Client: The target is the ArpU family transcriptional regulator from Paenibacillus antarcticus: MGAMEQLELFPKATESDIELAIQFLIEYPEMMAALKAMDRIGELSPSQKLLYASYKDKVETINIAVSSIIDEEVKDIIQHRYFKVSRRKYTVMRFQGKMSESTIDRRIEKGLITITNTLKVAGII

The starting nanobody is: QVQLVESGGGLVQAGGSLRLSCAASGYTSGVLSYGWFRQAPGKEREGVAAMILRLGLILYADSVKGRFTISRDKGKNTVYLQMDSLKPEDTATYYCAAETEVYIPYLKDHWGQGTQVTVSS

This is the structural model for those sequences.
Amino acid sequence: MGAMEQLELFPKATESDIELAIQFLIEYPEMMAALKAMDRIGELSPSQKLLYASYKDKVETINIAVSSIIDEEVKDIIQHRYFKVSRRKYTVMRFQGKMSESTIDRRIEKGLITITNTLKVAGII
Amino acid sequence: QVQLVESGGGLVQAGGSLRLSCAASGYTSGVLSYGWFRQAPGKEREGVAAMILRLGLILYADSVKGRFTISRDKGKNTVYLQMDSLKPEDTATYYCAAETEVYIPYLKDHWGQGTQVTVSS
Repeated sequence: MGAMEQLELFPKATESDIELAIQFLIEYPEMMAALKAMDRIGELSPSQKLLYASYKDKVETINIAVSSIIDEEVKDIIQHRYFKVSRRKYTVMRFQGKMSESTIDRRIEKGLITITNTLKVAGII
Repeated sequence: QVQLVESGGGLVQAGGSLRLSCAASGYTSGVLSYGWFRQAPGKEREGVAAMILRLGLILYADSVKGRFTISRDKGKNTVYLQMDSLKPEDTATYYCAAETEVYIPYLKDHWGQGTQVTVSS
């Protein structure tokens, strides 16, 4: 991951911040499944209530972060890469008719930096 | 695209045990979680146990904690519900369910046909 320019008034995303954000994006579908399962089972233990609140906060913050991506093509690529498929190669296959593989990678990187910065501002990272 | 077939239900005396199986086929690599639900006549369907695969989270309804165990044989694509110390109030149709991702934030439910468990006193 290369460095990207950002406003001096906001925290700058480090490489390790981006790696944490990627992990949250990878886990997002299963956090959604966990929340749904907890809703269906009813009464949660105190430790499960804490887990529920943590997953809900992460999920809601990720939703905001993705919606804050202004470039619709970047947003579409990010949603495909992390929420539709599990492997980069499937996103490359999906978009290679529109743009080069290196362009796909740059747009993923742009989206990741936007998401990472939002997660840092929210205190999730 | 995920098909679920339950088996292992039957009649058992109170205090006895049964093991339910849920054979999954089709696009099982997309499954995020498996769950067991039950529905007694005239009652709403309720969640009994769930397994969130990659997070490793296992959940139980309070009414079955310590008596029921959910497990999975990944090689056979089969999810189990071991039911011990059965009570008459456990009598219900038991359903296996799987959750797959359609498009964030939406998940899709896949349901089996159900298997009857009857616990006599």

Consultant: Every structure and outcome here is computed by a model, and none is measured.

Client: What does L55F do, numbering sequentially along the chain? In CDR2, Leu55 lies against the target's Glu27, Glu30, Met31 and Tyr55.

Consultant: The mutant is a better predicted binder and becomes the current lead. Phe55 keeps those neighbours, and its ring probably fills the space by Met31 and Tyr55 more fully. Its backbone hydrogen bond to Glu30 goes, but the binder's Leu53 gains one, and Arg54 bonds to the backbone of the target's Ile26.

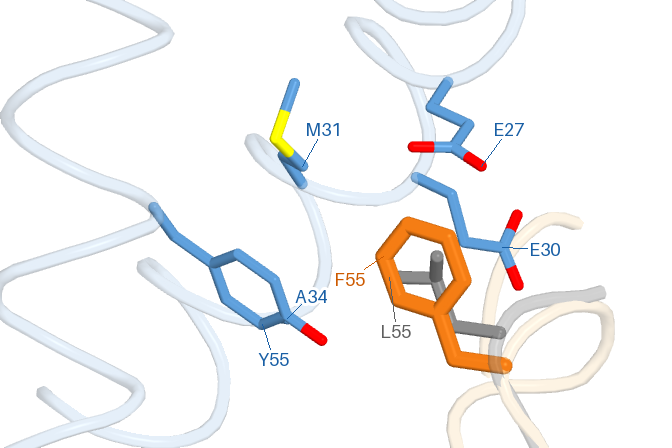
L55F near Glu27, Glu30, Met31 and Tyr55, with the old side chain gray, the new one orange and target residues blue. Throughout, dashed lines are the polar contacts of just the one model drawn; the discussion ignores those that don't recur across predictions.

Client: And I104L in CDR3, where Ile104 meets the target's Tyr28 and Phe83?

Consultant: It ranks about level, so Ile104 stays. Leucine keeps both aromatic partners and adds the target's Val66, suggesting that either branching pattern suits this hydrophobic patch.

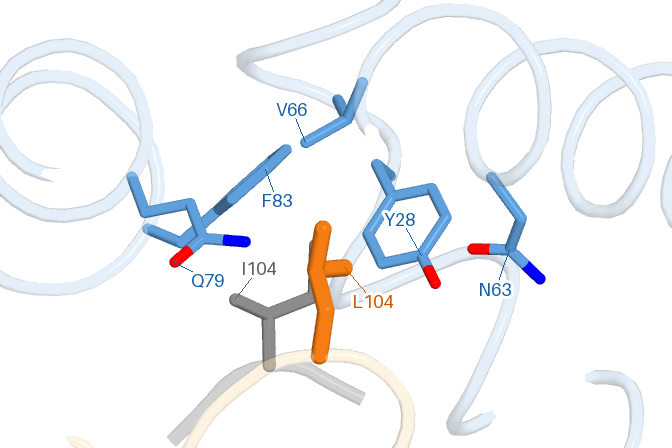
I104L with the target's Tyr28, Val66 and Phe83.

Client: In CDR1, Leu32 rests against the target's Pro29, Glu30 and Ala33. What about L32V?

Consultant: That is a far poorer predicted binder. Valine no longer reaches Ala33. The binder's Leu53 and Arg54 lose their hydrogen bonds to the target's backbone or through their own, though Arg54 gains a salt bridge to Glu30. Valine may be too short here.

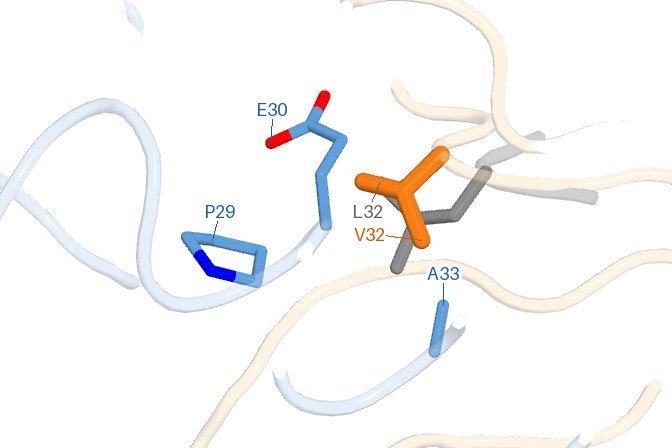
L32V beside the target's Pro29, Glu30 and Ala33.

Client: What if that same leucine becomes tyrosine, L32Y?

Consultant: The ranking hardly moves, and Leu32 stays. Tyrosine loses the same contacts as valine, so those losses alone cannot explain valine's fall. Perhaps the ring supplies bulk that valine lacks, or a new contact between the binder's Val102 and the target's Tyr28 compensates.

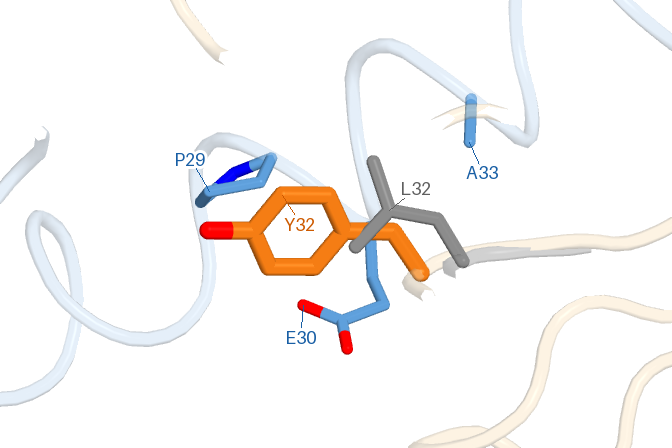
L32Y beside the target's Pro29, Glu30 and Ala33.

Client: How does I58P fare? Ile58 in CDR2 only grazes the target's Gln48.

Consultant: It ranks far lower, and the model cannot place the binder reliably. So faint a contact hardly accounts for that. Proline restricts the backbone and removes a hydrogen bond donor, which may distort the strand carrying the binder's Leu57 and Leu59.

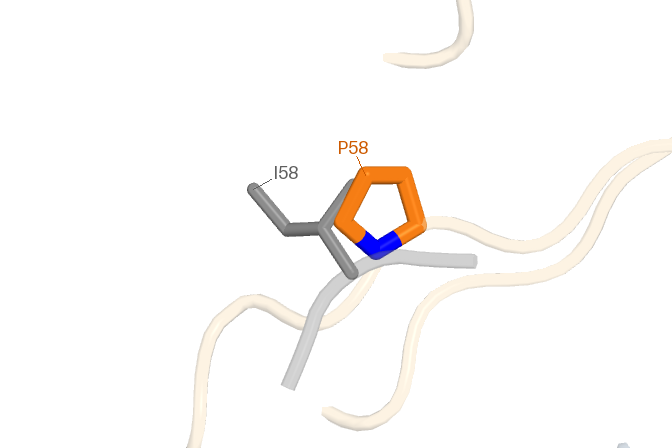
I58P, with no target residue close enough to draw.

Client: And I52H, where CDR2's Ile52 sits against the target's Glu30 and Ala34?

Consultant: Predicted binding is much poorer, with no dependable arrangement for the complex. A polar ring plausibly fits badly where an aliphatic side chain lies close against the helix.

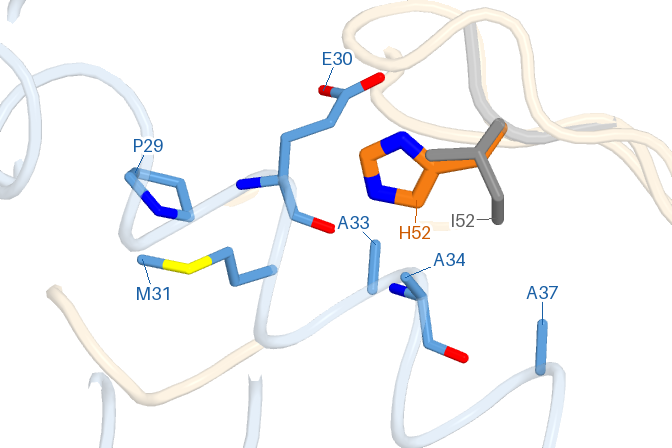
I52H laid onto the earlier design's pose, near the target's Glu30, Ala33 and Ala34.

Client: Leu59 in CDR2 touches the target's Ala37, Met38 and Gln48. What happens with L59V?

Consultant: This mutant falls far below the current lead. Valine gives up those partners and meets the target's Ile41 instead. It probably lacks the reach to cover the hydrophobic surface at Ala37 and Met38.

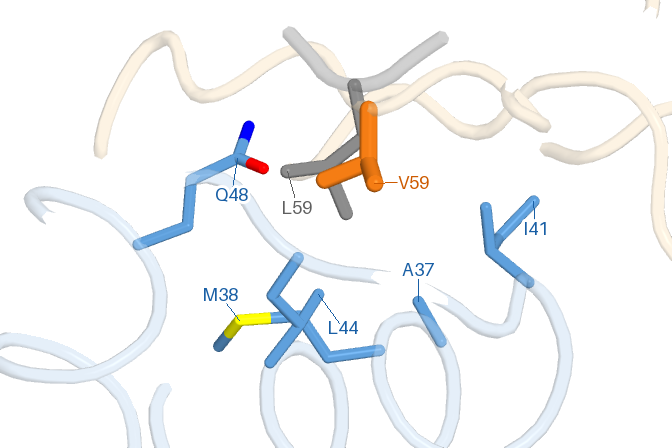
L59V with the target's Ala37, Met38, Ile41 and Gln48.

Client: What about F55W, given that Phe55 contacts the target's Glu27, Glu30, Met31 and Tyr55?

Consultant: Tryptophan makes a poorer predicted binder. It keeps the other partners but loses Met31, and the binder's Leu32 parts from Glu30. The double ring may be too big to settle where phenylalanine does.

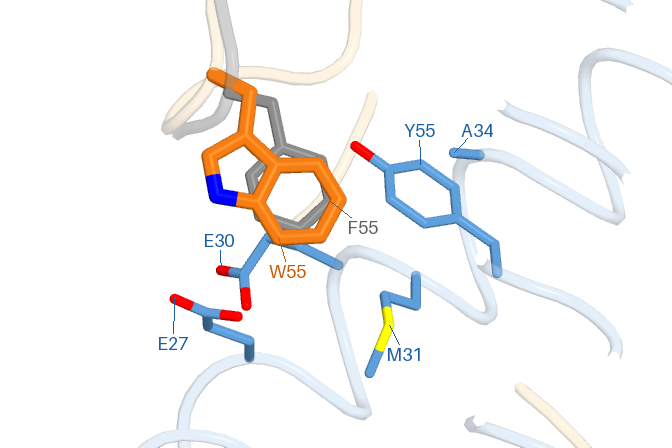
F55W among the target's Glu27, Glu30, Met31 and Tyr55.

Client: And L32R, replacing the leucine that touches the target's Pro29, Glu30 and Ala33?

Consultant: It ranks much lower, and the model finds no trustworthy docking. The nearby Glu30 might seem to invite arginine, but a charge is probably hard to accommodate against Pro29 and Ala33.

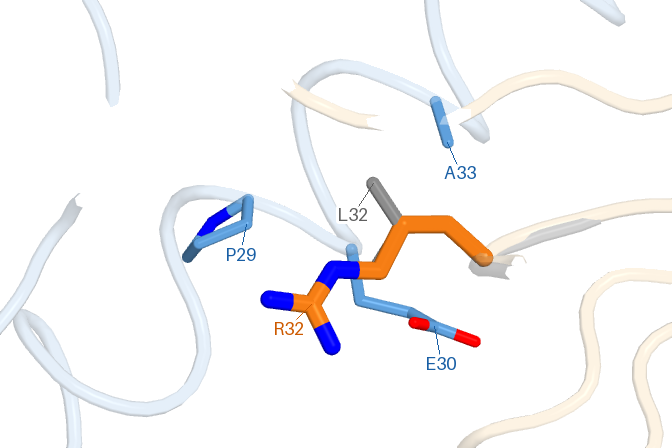
L32R laid onto the earlier design's pose, by the target's Pro29, Glu30 and Ala33.

Client: Leu57 in CDR2 leans on the target's Leu51. What does L57G do?

Consultant: The result is a far poorer predicted binder. Glycine makes no lasting contact with the target. Removing the leucine pairing likely leaves a hydrophobic gap, and glycine may also loosen the loop.

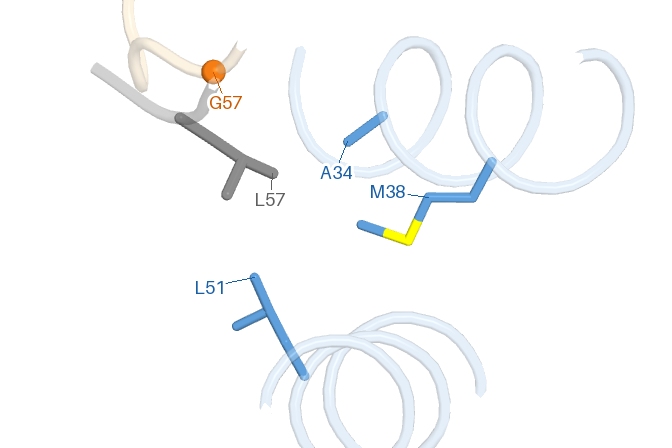
L57G near the target's Ala34, Met38 and Leu51.

Client: How about E101M in CDR3? Glu101 lies against the target's Pro29 and Phe83.

Consultant: It ranks higher, so the current lead now carries L55F+E101M. Methionine retains both contacts and adds the target's Tyr28 and Met32. A flexible, uncharged side chain probably suits this nonpolar patch better than a carboxylate, even though the binder's Arg54 loses its bond to the target's Ile26.

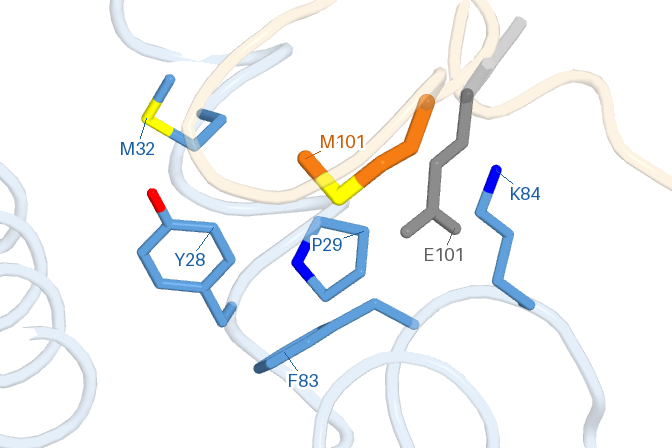
E101M with the target's Tyr28, Pro29, Met32 and Phe83.

Client: Next door, Val102 makes a backbone hydrogen bond to the target's Lys84. And V102D?

Consultant: There is no clear change in rank, and valine stays. Aspartate has no persistent target contact, while the binder's Met101 slips away from the target's Met32 and Phe83. The contacts do not explain why this costs so little.

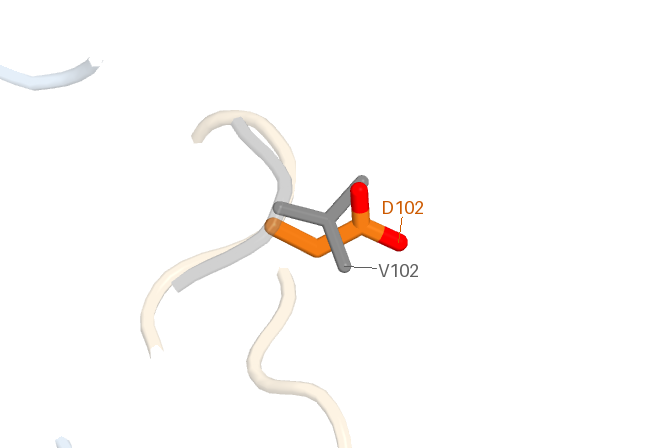
V102D, with no target residue near enough to show.

Client: Pro105 in CDR3 just brushes the target's Tyr28, Met32 and Asn63. What comes of P105G?

Consultant: A better predicted binder, and P105G joins the current lead. Gly105 forms a backbone hydrogen bond to Tyr28. Removing the proline ring frees a backbone NH and lets the loop bend differently, either of which could permit that bond.

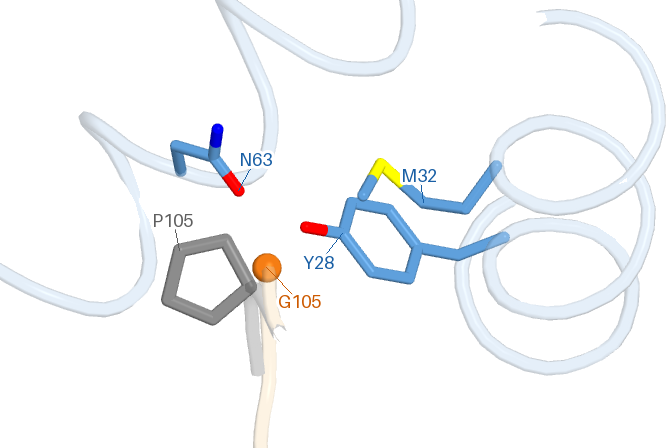
P105G by the target's Tyr28, Met32 and Asn63.

Client: What about L53I? Leu53 in CDR2 hydrogen bonds through its backbone to the target's Glu30.

Consultant: The two rank about equally, so leucine remains. Ile53 only skims Glu30, while the binder's Ile52 picks up the target's Ala33. That bond appears dispensable, or the new contact offsets it.

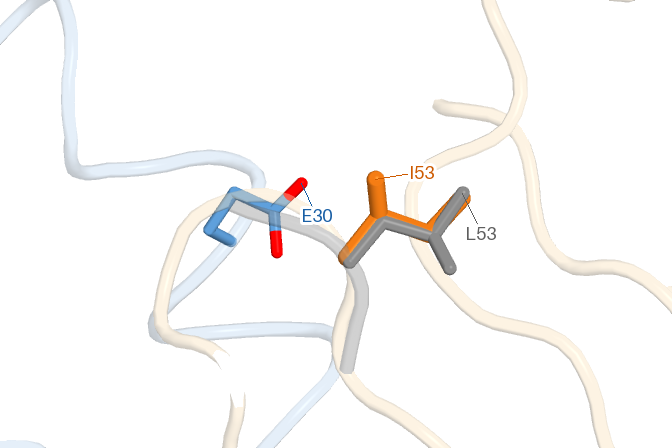
L53I beside the target's Glu30.

Client: And Y103W, where CDR3's Tyr103 has only faint contact with the target's Gln79 and Phe83?

Consultant: Predicted binding is essentially unchanged, and Tyr103 stays. Tryptophan lies against Gln79 and hydrogen bonds to it, but the binder's Ile104 loses its own backbone bond to that residue. The exchange may simply cancel out.

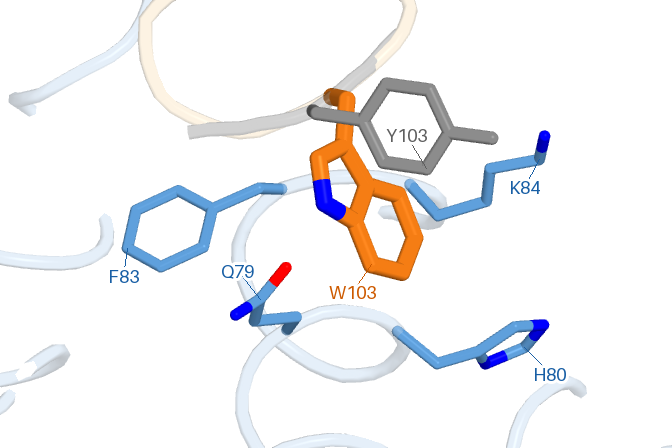
Y103W near the target's Gln79 and Phe83.

Client: Ile104 now touches the target's Tyr28, Val66, Gln79 and Phe83, with that backbone bond to Gln79. How does I104W do?

Consultant: It ranks lower. Tryptophan keeps those neighbours, reaches the target's Asn63 and hydrogen bonds to Tyr28. However, the backbone bonds from binder positions 104 and 105 vanish, and Met101 loses the target's Phe83. Since leucine is tolerated here, the extra bulk probably displaces the loop.

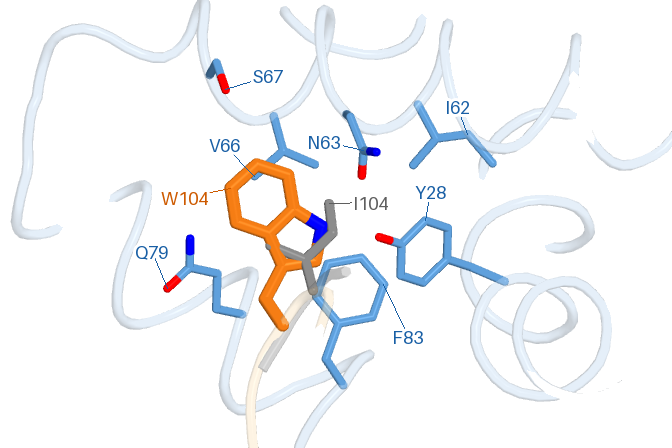
I104W among the target's Tyr28, Asn63, Val66, Gln79 and Phe83.

Client: What about G105F, at the glycine whose backbone bonds to the target's Tyr28?

Consultant: This mutant is a poorer predicted binder. Phe105 preserves the bond and adds contact with the target's Asn63, but the binder's Ile104 loses its backbone bond to Gln79. With glycine ahead of both proline and phenylalanine, this position seems to favor smallness or flexibility.

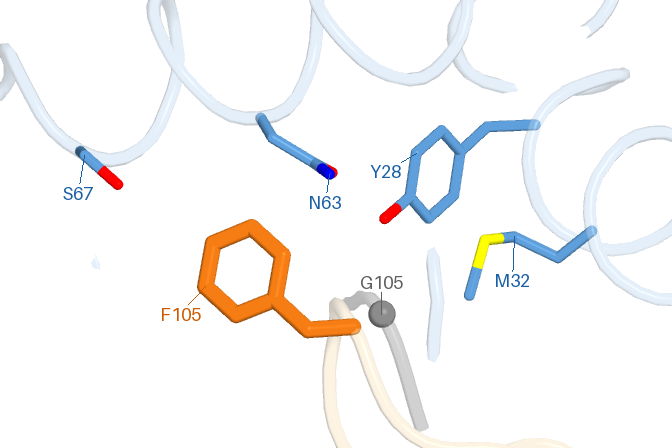
G105F near the target's Tyr28, Met32 and Asn63.

Client: And L59I? Leu59 now lies against the target's Ala37, Met38 and Ile41.

Consultant: It ranks about the same, so leucine is kept. Isoleucine holds all those contacts, though the binder's Ala50 loses Ile41. It branches near the backbone as valine does, so valine's drop probably reflects its smaller size.

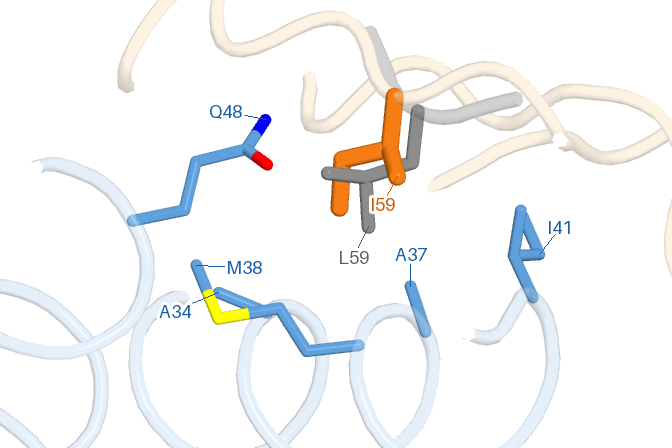
L59I with the target's Ala37, Met38 and Ile41.

Client: Which design is best overall?

Consultant: L55F+E101M+P105G, which ranks far higher than the start and has a confidently predicted interface: QVQLVESGGGLVQAGGSLRLSCAASGYTSGVLSYGWFRQAPGKEREGVAAMILRFGLILYADSVKGRFTISRDKGKNTVYLQMDSLKPEDTATYYCAAETMVYIGYLKDHWGQGTQVTVSS

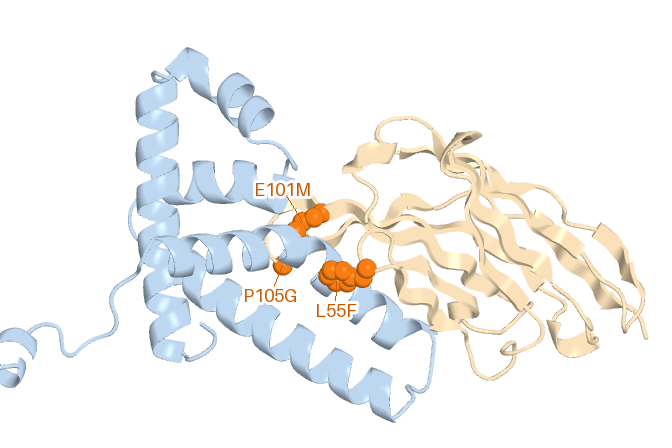
The final complex, with the target pale blue, the binder pale orange and side chains that differ from the start as orange spheres.

Client: What does this target want from a binder?

Consultant: The predictions favor well-sized hydrophobic side chains along the target's helical face from Glu27 to Ile41. On the binder, that means leucine or tyrosine at 32, isoleucine at 52, phenylalanine at 55, leucine at 57 facing the target's Leu51, and leucine or isoleucine at 59. Around the target's Tyr28 and Phe83, they favor methionine at 101, isoleucine or leucine at 104, and glycine at 105. The binder's Glu99 and Asp109 form modelled salt bridges with the target's Lys36 and Arg40, though no mutant tests their worth. Positions 53, 102 and 103 tolerate the substitutions tried.

The predictions argue against shrinking 32, 57 or 59, arginine at 32, histidine at 52, proline at 58, tryptophan at 55 or 104, and phenylalanine at 105. An added contact seems to help little when it disturbs the fit of neighbouring residues.